Designing a minibinder against a pneumococcal LanC family protein

A tryptophan lies at one end of this binding site, offering a broad ring for nonpolar contact and an NH group for hydrogen bonding. It belongs to the target, a lanthionine synthetase LanC family protein from Streptococcus pneumoniae. The binder is a 76-residue helical miniprotein. Every structure and binding outcome here is predicted from a modeled interface, not measured.

The target, possibly one domain of the full protein: FQYSLLFGDAGYLWLLLHLFSISKNQYYLQLANVTAKKLIENYDTLEEIDFALGKSGVLLSLIKYYQFTNDNTLKTFIHNSIWGNLSLFPTKRYSQRKHFRL

The starting binder: SLEERLAGLKLLRLFLQENQSNFNQFTKDDIEEHGYGEDEKKEKRDFAKRVSDRLSEKIKDVEDEIAETEAQIAAQ

This is the structural model for those sequences.
């Protein structure tokens, strides 16, 4: 069981929202609400910044969640996370002390 | 099976395409809603474009895998 973005809670949130949109079954939205709360509460503890594994992927799923909720608190969270931390989407090449992988 | 792999790749493509569209729309609207100066708007638009371009690269990779998988199914 992998906890990557595509198969972790962020991917799960996306899938739940997709299933809700086609089925109108409130159970999927209830699960999405719980999952989104977990992602928001744990956002600052994520160390990975990569699109697939870290904060960037969580933000993408939360943008979809915002479309269903129109929650202004969530909108502010997403705004601050996108613009307040440009290192989520690094533009510089890896070069020196960060050459070693974890 | 190849058919299950193809279905998964198409779901992944949908995921990436929809996220790109949602990100582009969210950032566009957010920049327009704030009274940033033109230099700051350009910086934010440039950043958003870099993210969207990375998503396009991943979408292309998935599309290539879809095409390869479809060719394998046709060769059965």
């Amino acid at each position: 069981f992998q906890y990557s973005l595509l198969f972790g809670d962020a991917g799960y949130l996306w899938l739940l929202l997709h299933l809700f949109s086609i089925s109108k079954n409130q159970y999927y939205l209830q699960l999405a609400n719980v999952t989104a709360k977990k992602l928001i509460e744990n956002y600052d503890t994520l160390e990975e910044i990569d699109f697939a594994l870290g904060k960037s992927g969580v933000l993408l799923s939360l943008i979809k969640y915002y479309q269903f909720t129109n929650d202004n608190t969530l909108k502010t969270f997403i705004h601050n996370s996108i613009w307040g931390n440009l290192s989520l989407f690094p533009t510089k090449r890896y070069s020196q002390r960060k050459h070693f992988r974890l | 099976s190849l058919e299950e792999r193809l279905a998964g790749l198409k779901l992944l493509r949908l995921f990436l395409q929809e996220n790109q569209s949602n990100f582009n729309q969210f950032t566009k609207d957010d920049i327009e809603e704030h009274g940033y100066g033109e230099d700051e708007k350009k910086e934010k638009r440039d950043f958003a474009k870099r993210v969207s371009d990375r998503l396009s690269e991943k979408i292309k990779d998935v599309e290539d895998e879809i095409a390869e998988t479809e060719a394998q199914i046709a060769a059965q």

The binder's first helix runs from that tryptophan, Trp14, past the target's Lys64 and Gln67 to its Lys75, His79 and Trp83. The second helix returns along the target's Leu86 and Phe89. Each step makes one mutation in the template, meaning the best binder so far.

1. With glutamine in place of Ile31, one would expect the binder to hold the target far more weakly than the template does. Isoleucine rests against the target's Trp83, while the variant has no reliable modeled position on the target. A polar amide is probably a poor substitute for hydrocarbon beside that ring. Isoleucine stays.

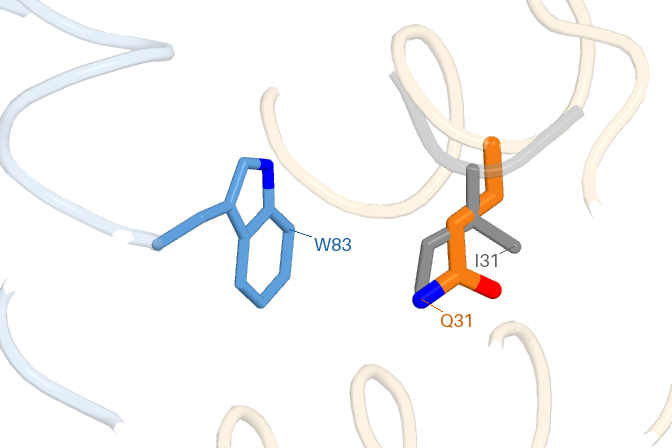
Glutamine (orange) in place of Ile31 (gray), with the target's Trp83 (blue). Each close-up shows one of several predicted models, with close polar atoms joined by dashes; the description keeps to bonds found in a majority of the models.

2. With leucine in place of Phe26, interaction with the target is predicted to be strongly disfavored. The phenylalanine nestles among the target's Ile63, Tyr66, Lys75, Ile78 and Ile82, and with leucine no convincing complex emerges. Leucine is also hydrophobic, so this pocket seems to need the size or flat shape of the ring, which is retained.

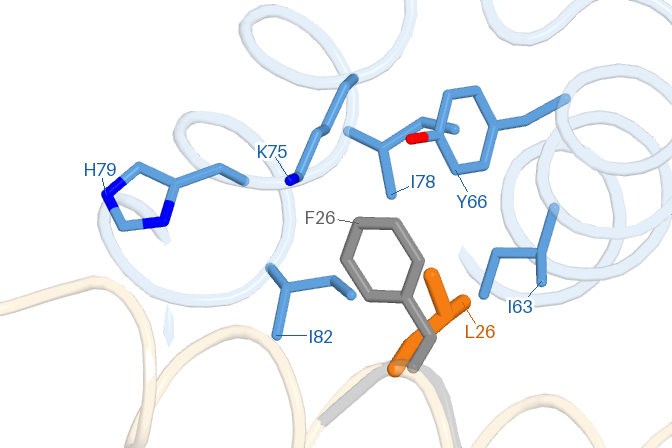
Leucine in place of Phe26, overlaid on the template's pose among the target's Ile63, Tyr66, Lys75, Ile78, His79 and Ile82.

3. The binder with leucine in place of Asn22 roughly matches the template in predicted affinity. Asparagine hydrogen-bonds to the target's Gln67, whereas leucine leans against that residue and nearby Lys64. The added packing may offset the lost bond, and the template is unchanged.

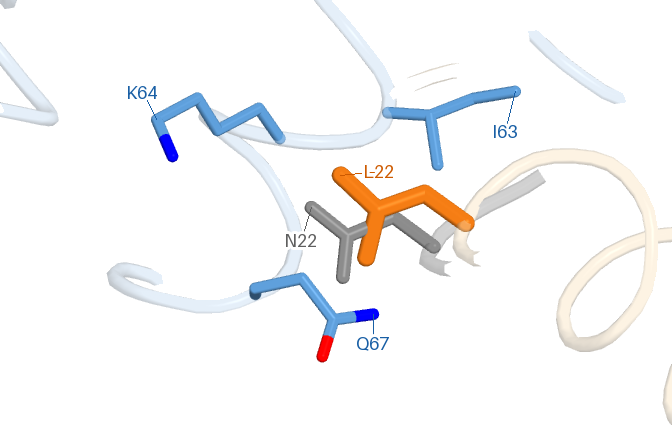
Leucine in place of Asn22, with the target's Ile63, Lys64 and Gln67.

4. Serine in place of Leu12 is computed to enhance affinity. Leucine touches the target's Leu6, yet serine makes no lasting contact in this model, so the contacts do not explain the gain. A small polar side chain may simply be easier to accommodate here. Ser12 joins the template.

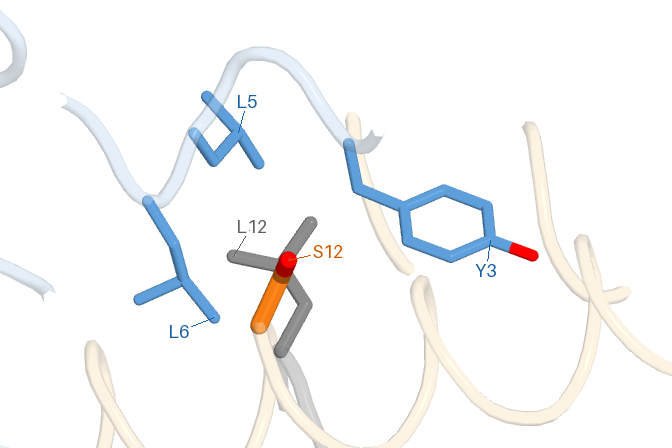
Serine in place of Leu12, with the target's Tyr3, Leu5 and Leu6.

5. Relative to the template, tryptophan in place of Arg54 makes the modeled interaction neither clearly stronger nor weaker. Arginine lies along the target's Phe51 and Phe89. Tryptophan keeps only Phe51, and the binder shifts on the target. The large ring apparently offers no net advantage over a long, flexible side chain, and arginine remains.

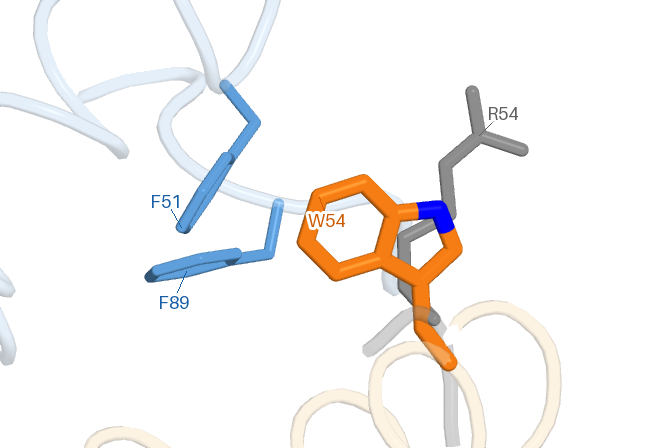
Tryptophan in place of Arg54, with the target's Phe51 and Phe89.

6. With tyrosine in place of Asp30, the target is expected to be bound far worse than by the template. Aspartate sits against the target's His79 and hydrogen-bonds to both it and Trp83. The tyrosine variant cannot be placed with confidence and is dropped. A compact carboxylate can bridge those rings, which a bulky phenol probably cannot.

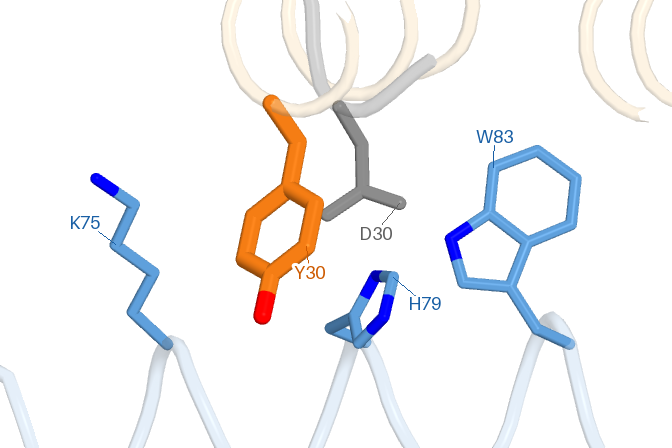
Tyrosine in place of Asp30, with the target's Kly75, His79 and Trp83.

7. With proline in place of Glu18, one would expect weaker binding than the template's. Glutamate hydrogen-bonds to the target's Trp14 and forms a salt bridge with its Lys64. Proline holds neither, and the binder's Leu11 also loses Trp14. Besides removing the charge, proline may distort the helix, since it has no backbone NH. It is not kept.

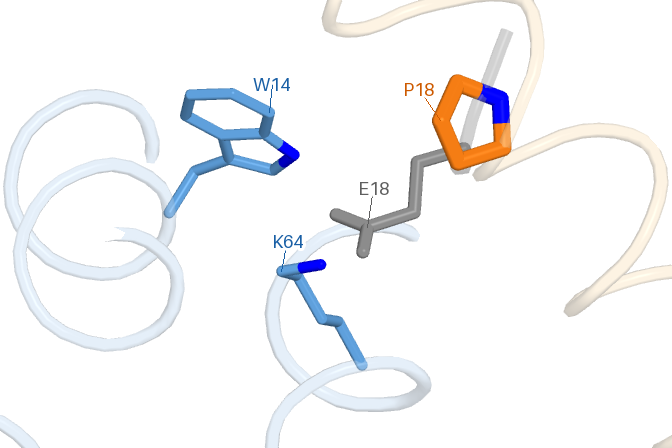
Proline in place of Glu18, with the target's Trp14 and Lys64.

8. With lysine in place of Glu33, the interaction is predicted to be disfavored. Glutamate forms a salt bridge with the target's Lys75, and the mutation puts a positive charge near that same residue. Trading attraction for repulsion is the likely cost, and Glu33 stays.

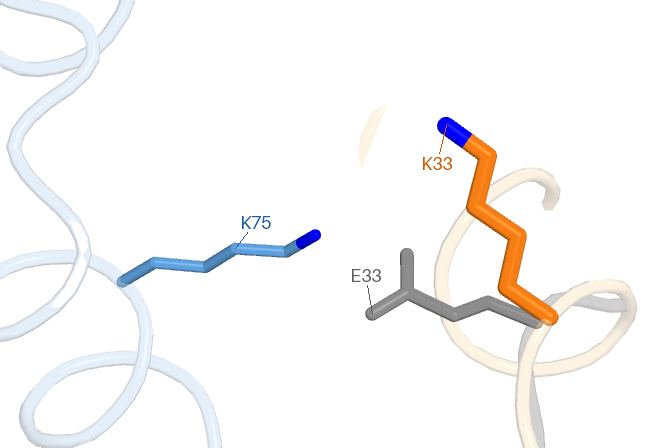
Lysine in place of Glu33, with the target's Lys75.

9. The binder with lysine in place of Glu18 falls far short of the template in predicted affinity. The links to the target's Trp14 and Lys64 vanish, and lysine finds no stable partner. The binder's Leu14 also leaves Trp14, though its Asn22 settles against the target's Gln67. A positive charge seems ill suited to a spot facing a hydrogen bond donor and another lysine. The template stands.

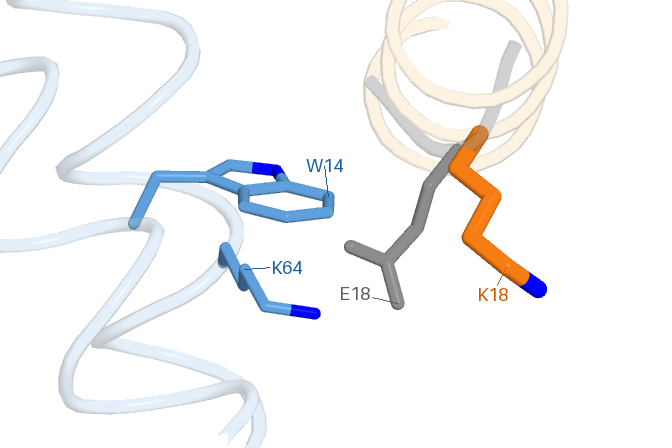
Lysine in place of Glu18, with the target's Trp14 and Lys64.

10. Glutamate in place of Phe26 is computed to reduce affinity sharply. Where phenylalanine fills the pocket around the target's Ile63, Ile78 and Ile82, the variant yields no trustworthy bound arrangement and is discarded. As with leucine, the ring is gone, and burying a charge among nonpolar side chains probably adds a penalty of its own.

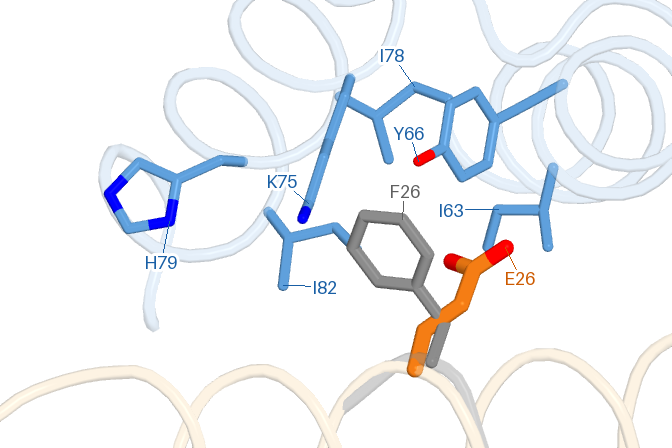
Glutamate in place of Phe26, overlaid on the template's pose among the target's Ile63, Tyr66, Lys75, Ile78, His79 and Ile82.

11. Relative to the template, tryptophan in place of Phe47 makes the predicted interaction stronger. Phenylalanine meets the target's Trp83 and Leu86, and tryptophan keeps both while reaching Ile82, Phe89 and Thr91. The binder's Phe23 and Arg50 also gain the target's Phe89 and Thr91, respectively, while its Arg54 leaves the target's Phe51. The larger ring likely covers this mostly nonpolar patch more fully. Trp47 is carried forward.

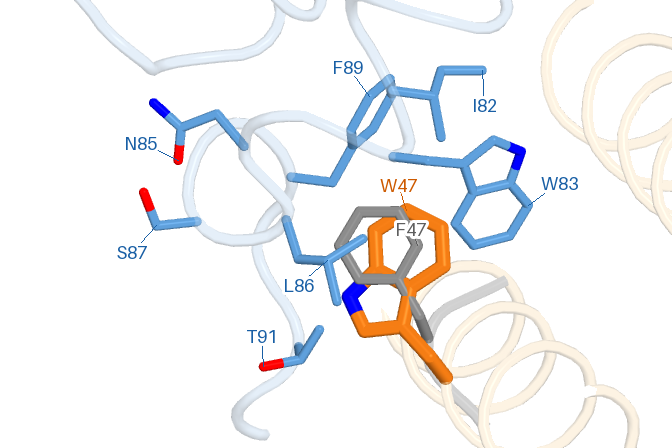
Tryptophan in place of Phe47, with target residues including Ile82, Trp83, Leu86, Phe89 and Thr91.

12. With isoleucine in place of Ser12, the target is expected to be bound much worse than by the template. In the current model, serine hydrogen-bonds to the backbone of the target's Tyr3, whereas isoleucine only grazes the target's Leu102. New contacts from the binder's Arg54 and Lys58 to the target's C-terminal loop do not compensate. Together with step 4, this suggests a preference for a small polar residue, and serine stays.

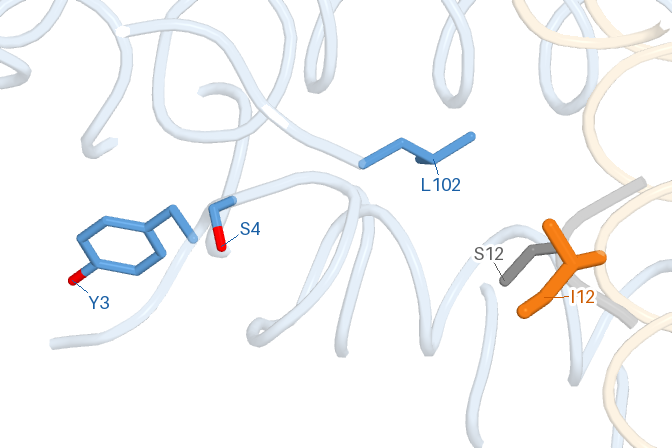
Isoleucine in place of Ser12, with the target's Tyr3, Ser4 and Leu102.

13. With tyrosine in place of Leu11, one would expect binding about as tight as the template's. Either side chain rests on the target's Trp14, which may be all this position needs to do. Contacts appear elsewhere, including a hydrogen bond from the binder's Asn19 to that tryptophan, but bring no clear benefit. Leucine is retained.

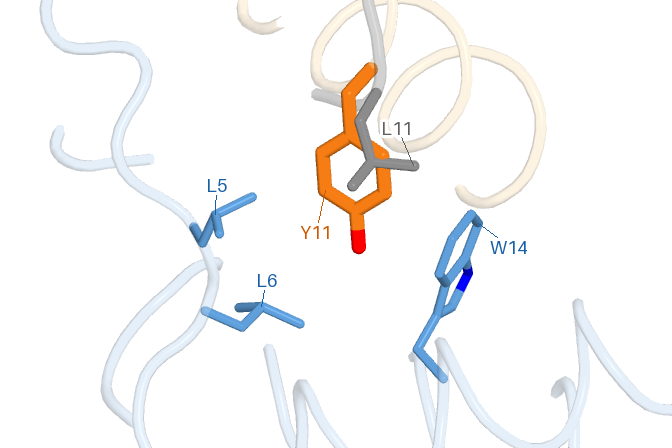
Tyrosine in place of Leu11, with the target's Leu5, Leu6 and Trp14.

14. With glutamine in place of Leu16, the interaction is predicted to be essentially unaffected. Leucine touches the target's Tyr3 and glutamine has no consistent partner, while the binder's Arg54 picks up the target's Lys92. The leucine contact appears to be minor or easily offset. The template does not change.

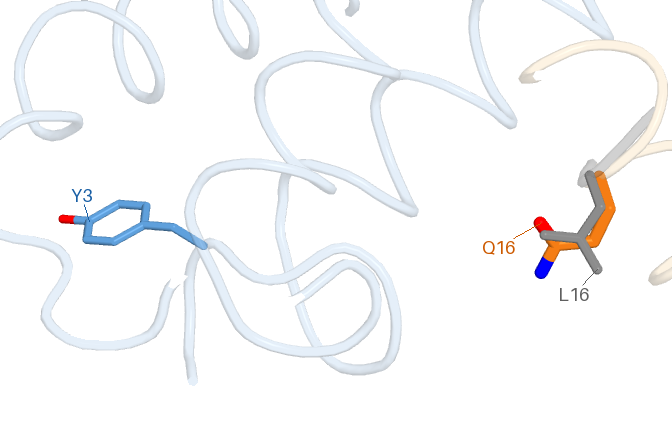
Glutamine in place of Leu16, with the target's Tyr3.

15. The binder with glutamine in place of Leu14 is predicted to underperform the template by a wide margin. Leucine presses against the target's Trp14, but glutamine merely brushes that ring and nearby His18. Contacts also rearrange along the binder's second helix, where Lys58 gains a salt bridge to the target's Asp50 and Arg50 loses the target's Thr91. Poorer nonpolar cover for Trp14 is a plausible cause, and leucine stays.

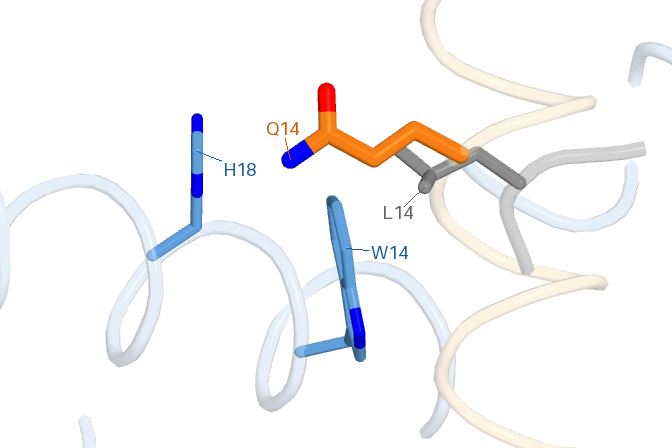
Glutamine in place of Leu14, with the target's Trp14 and His18.

16. Aspartate in place of Phe15 is computed to lower affinity greatly. Phenylalanine lies against the target's Leu6 and Trp14. Aspartate still touches Trp14 and adds a hydrogen bond to the target's Ser4, but the binder's Leu11 and Leu14 come away from the tryptophan, and its Glu18 loses the hydrogen bond there. A charge seems to unsettle the whole hydrophobic cluster. The mutation is dropped.

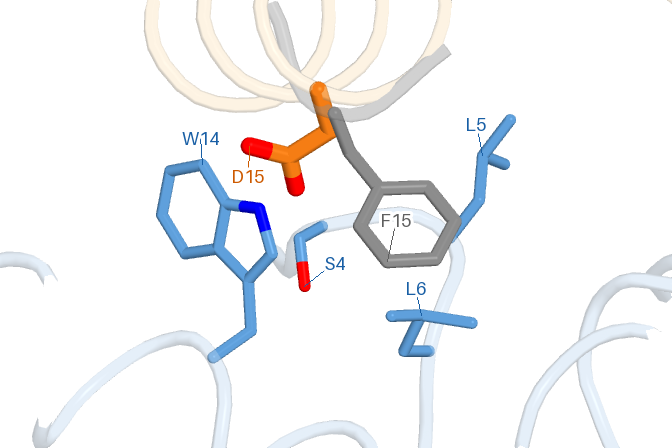
Aspartate in place of Phe15, with the target's Ser4, Leu5, Leu6 and Trp14.

17. Relative to the template, aspartate in place of Glu18 makes the modeled interaction stronger. Aspartate keeps the hydrogen bond and contact with the target's Trp14, and the salt bridge to its Lys64, though it no longer lies against that lysine. The binder's Leu14, Asn22 and Arg54 gain packing with the target's His18, Gln67 and Lys92, respectively. The shorter acid may let the binder sit closer while preserving the same chemistry. Asp18 enters the template.

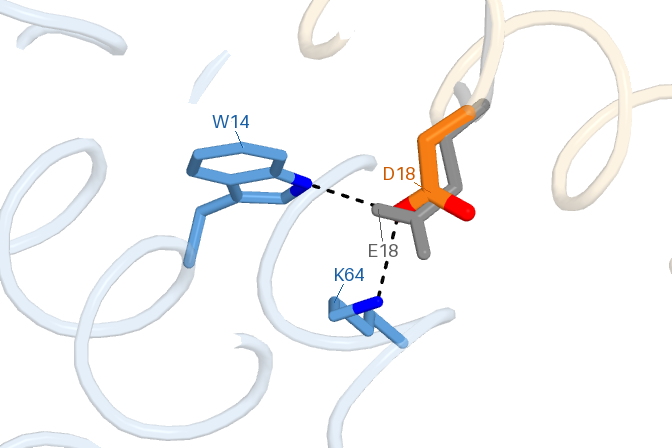
Aspartate in place of Glu18, with the target's Trp14 and Lys64.

18. With aspartate in place of Glu57, the target is expected to be bound about as well as by the template. Glutamate forms a salt bridge with the target's Arg93, rests against its Tyr94 and hydrogen-bonds to that tyrosine's backbone. Aspartate sustains none of this, and the binder's Phe15 and Asn22 lose packing with the target's Leu5 and Gln67. The contacts do not explain why these losses cost so little. Glutamate remains.

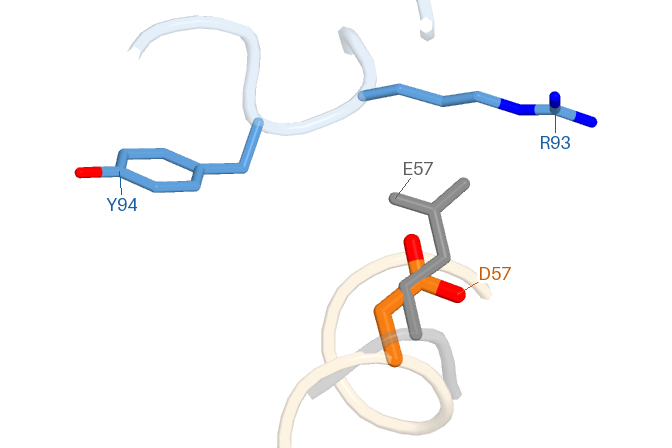
Aspartate in place of Glu57, with the target's Arg93 and Tyr94.

The best design comes from step 17 and combines serine in place of Leu12, aspartate in place of Glu18 and tryptophan in place of Phe47. It is predicted to bind far better than the starting binder, and its interface is modeled with confidence.

Its sequence: SLEERLAGLKLSRLFLQDNQSNFNQFTKDDIEEHGYGEDEKKEKRDWAKRVSDRLSEKIKDVEDEIAETEAQIAAQ

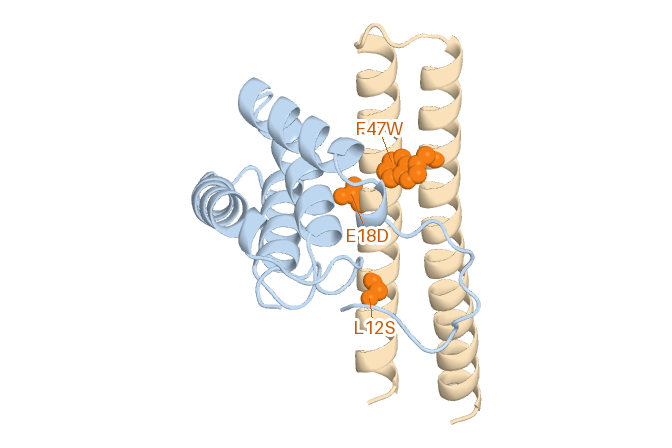
The whole final complex, with the target in pale blue, the binder in pale orange and the side chains that differ from the start as orange spheres.

So what does this target want from a binder? The predictions favor nonpolar cover for its Trp14 and Trp83 and an aromatic ring in the pocket around its Ile63, Ile78 and Ile82. On the binder, Leu11, Leu14 and Phe15 surround the first tryptophan, with tyrosine also acceptable at position 11. Phe26 fills the pocket, while Ile31 and Trp47 meet the second tryptophan, the larger ring at 47 doing better than phenylalanine.

The predictions also favor well-placed acids on the binder: Asp18 for the target's Trp14 and Lys64, Asp30 for its His79 and Trp83, and Glu33 for its Lys75. Binder position 12 does best with small, polar serine, while positions 16, 22, 54 and 57 each tolerate the one substitute tried.

The choices predicted to weaken binding are polar or charged side chains at binder positions 14, 15, 26 and 31, the smaller leucine at 26, bulky hydrophobic residues at 12, tyrosine at 30, proline at 18, and a positive charge at 18 or 33, where the target already presents a lysine.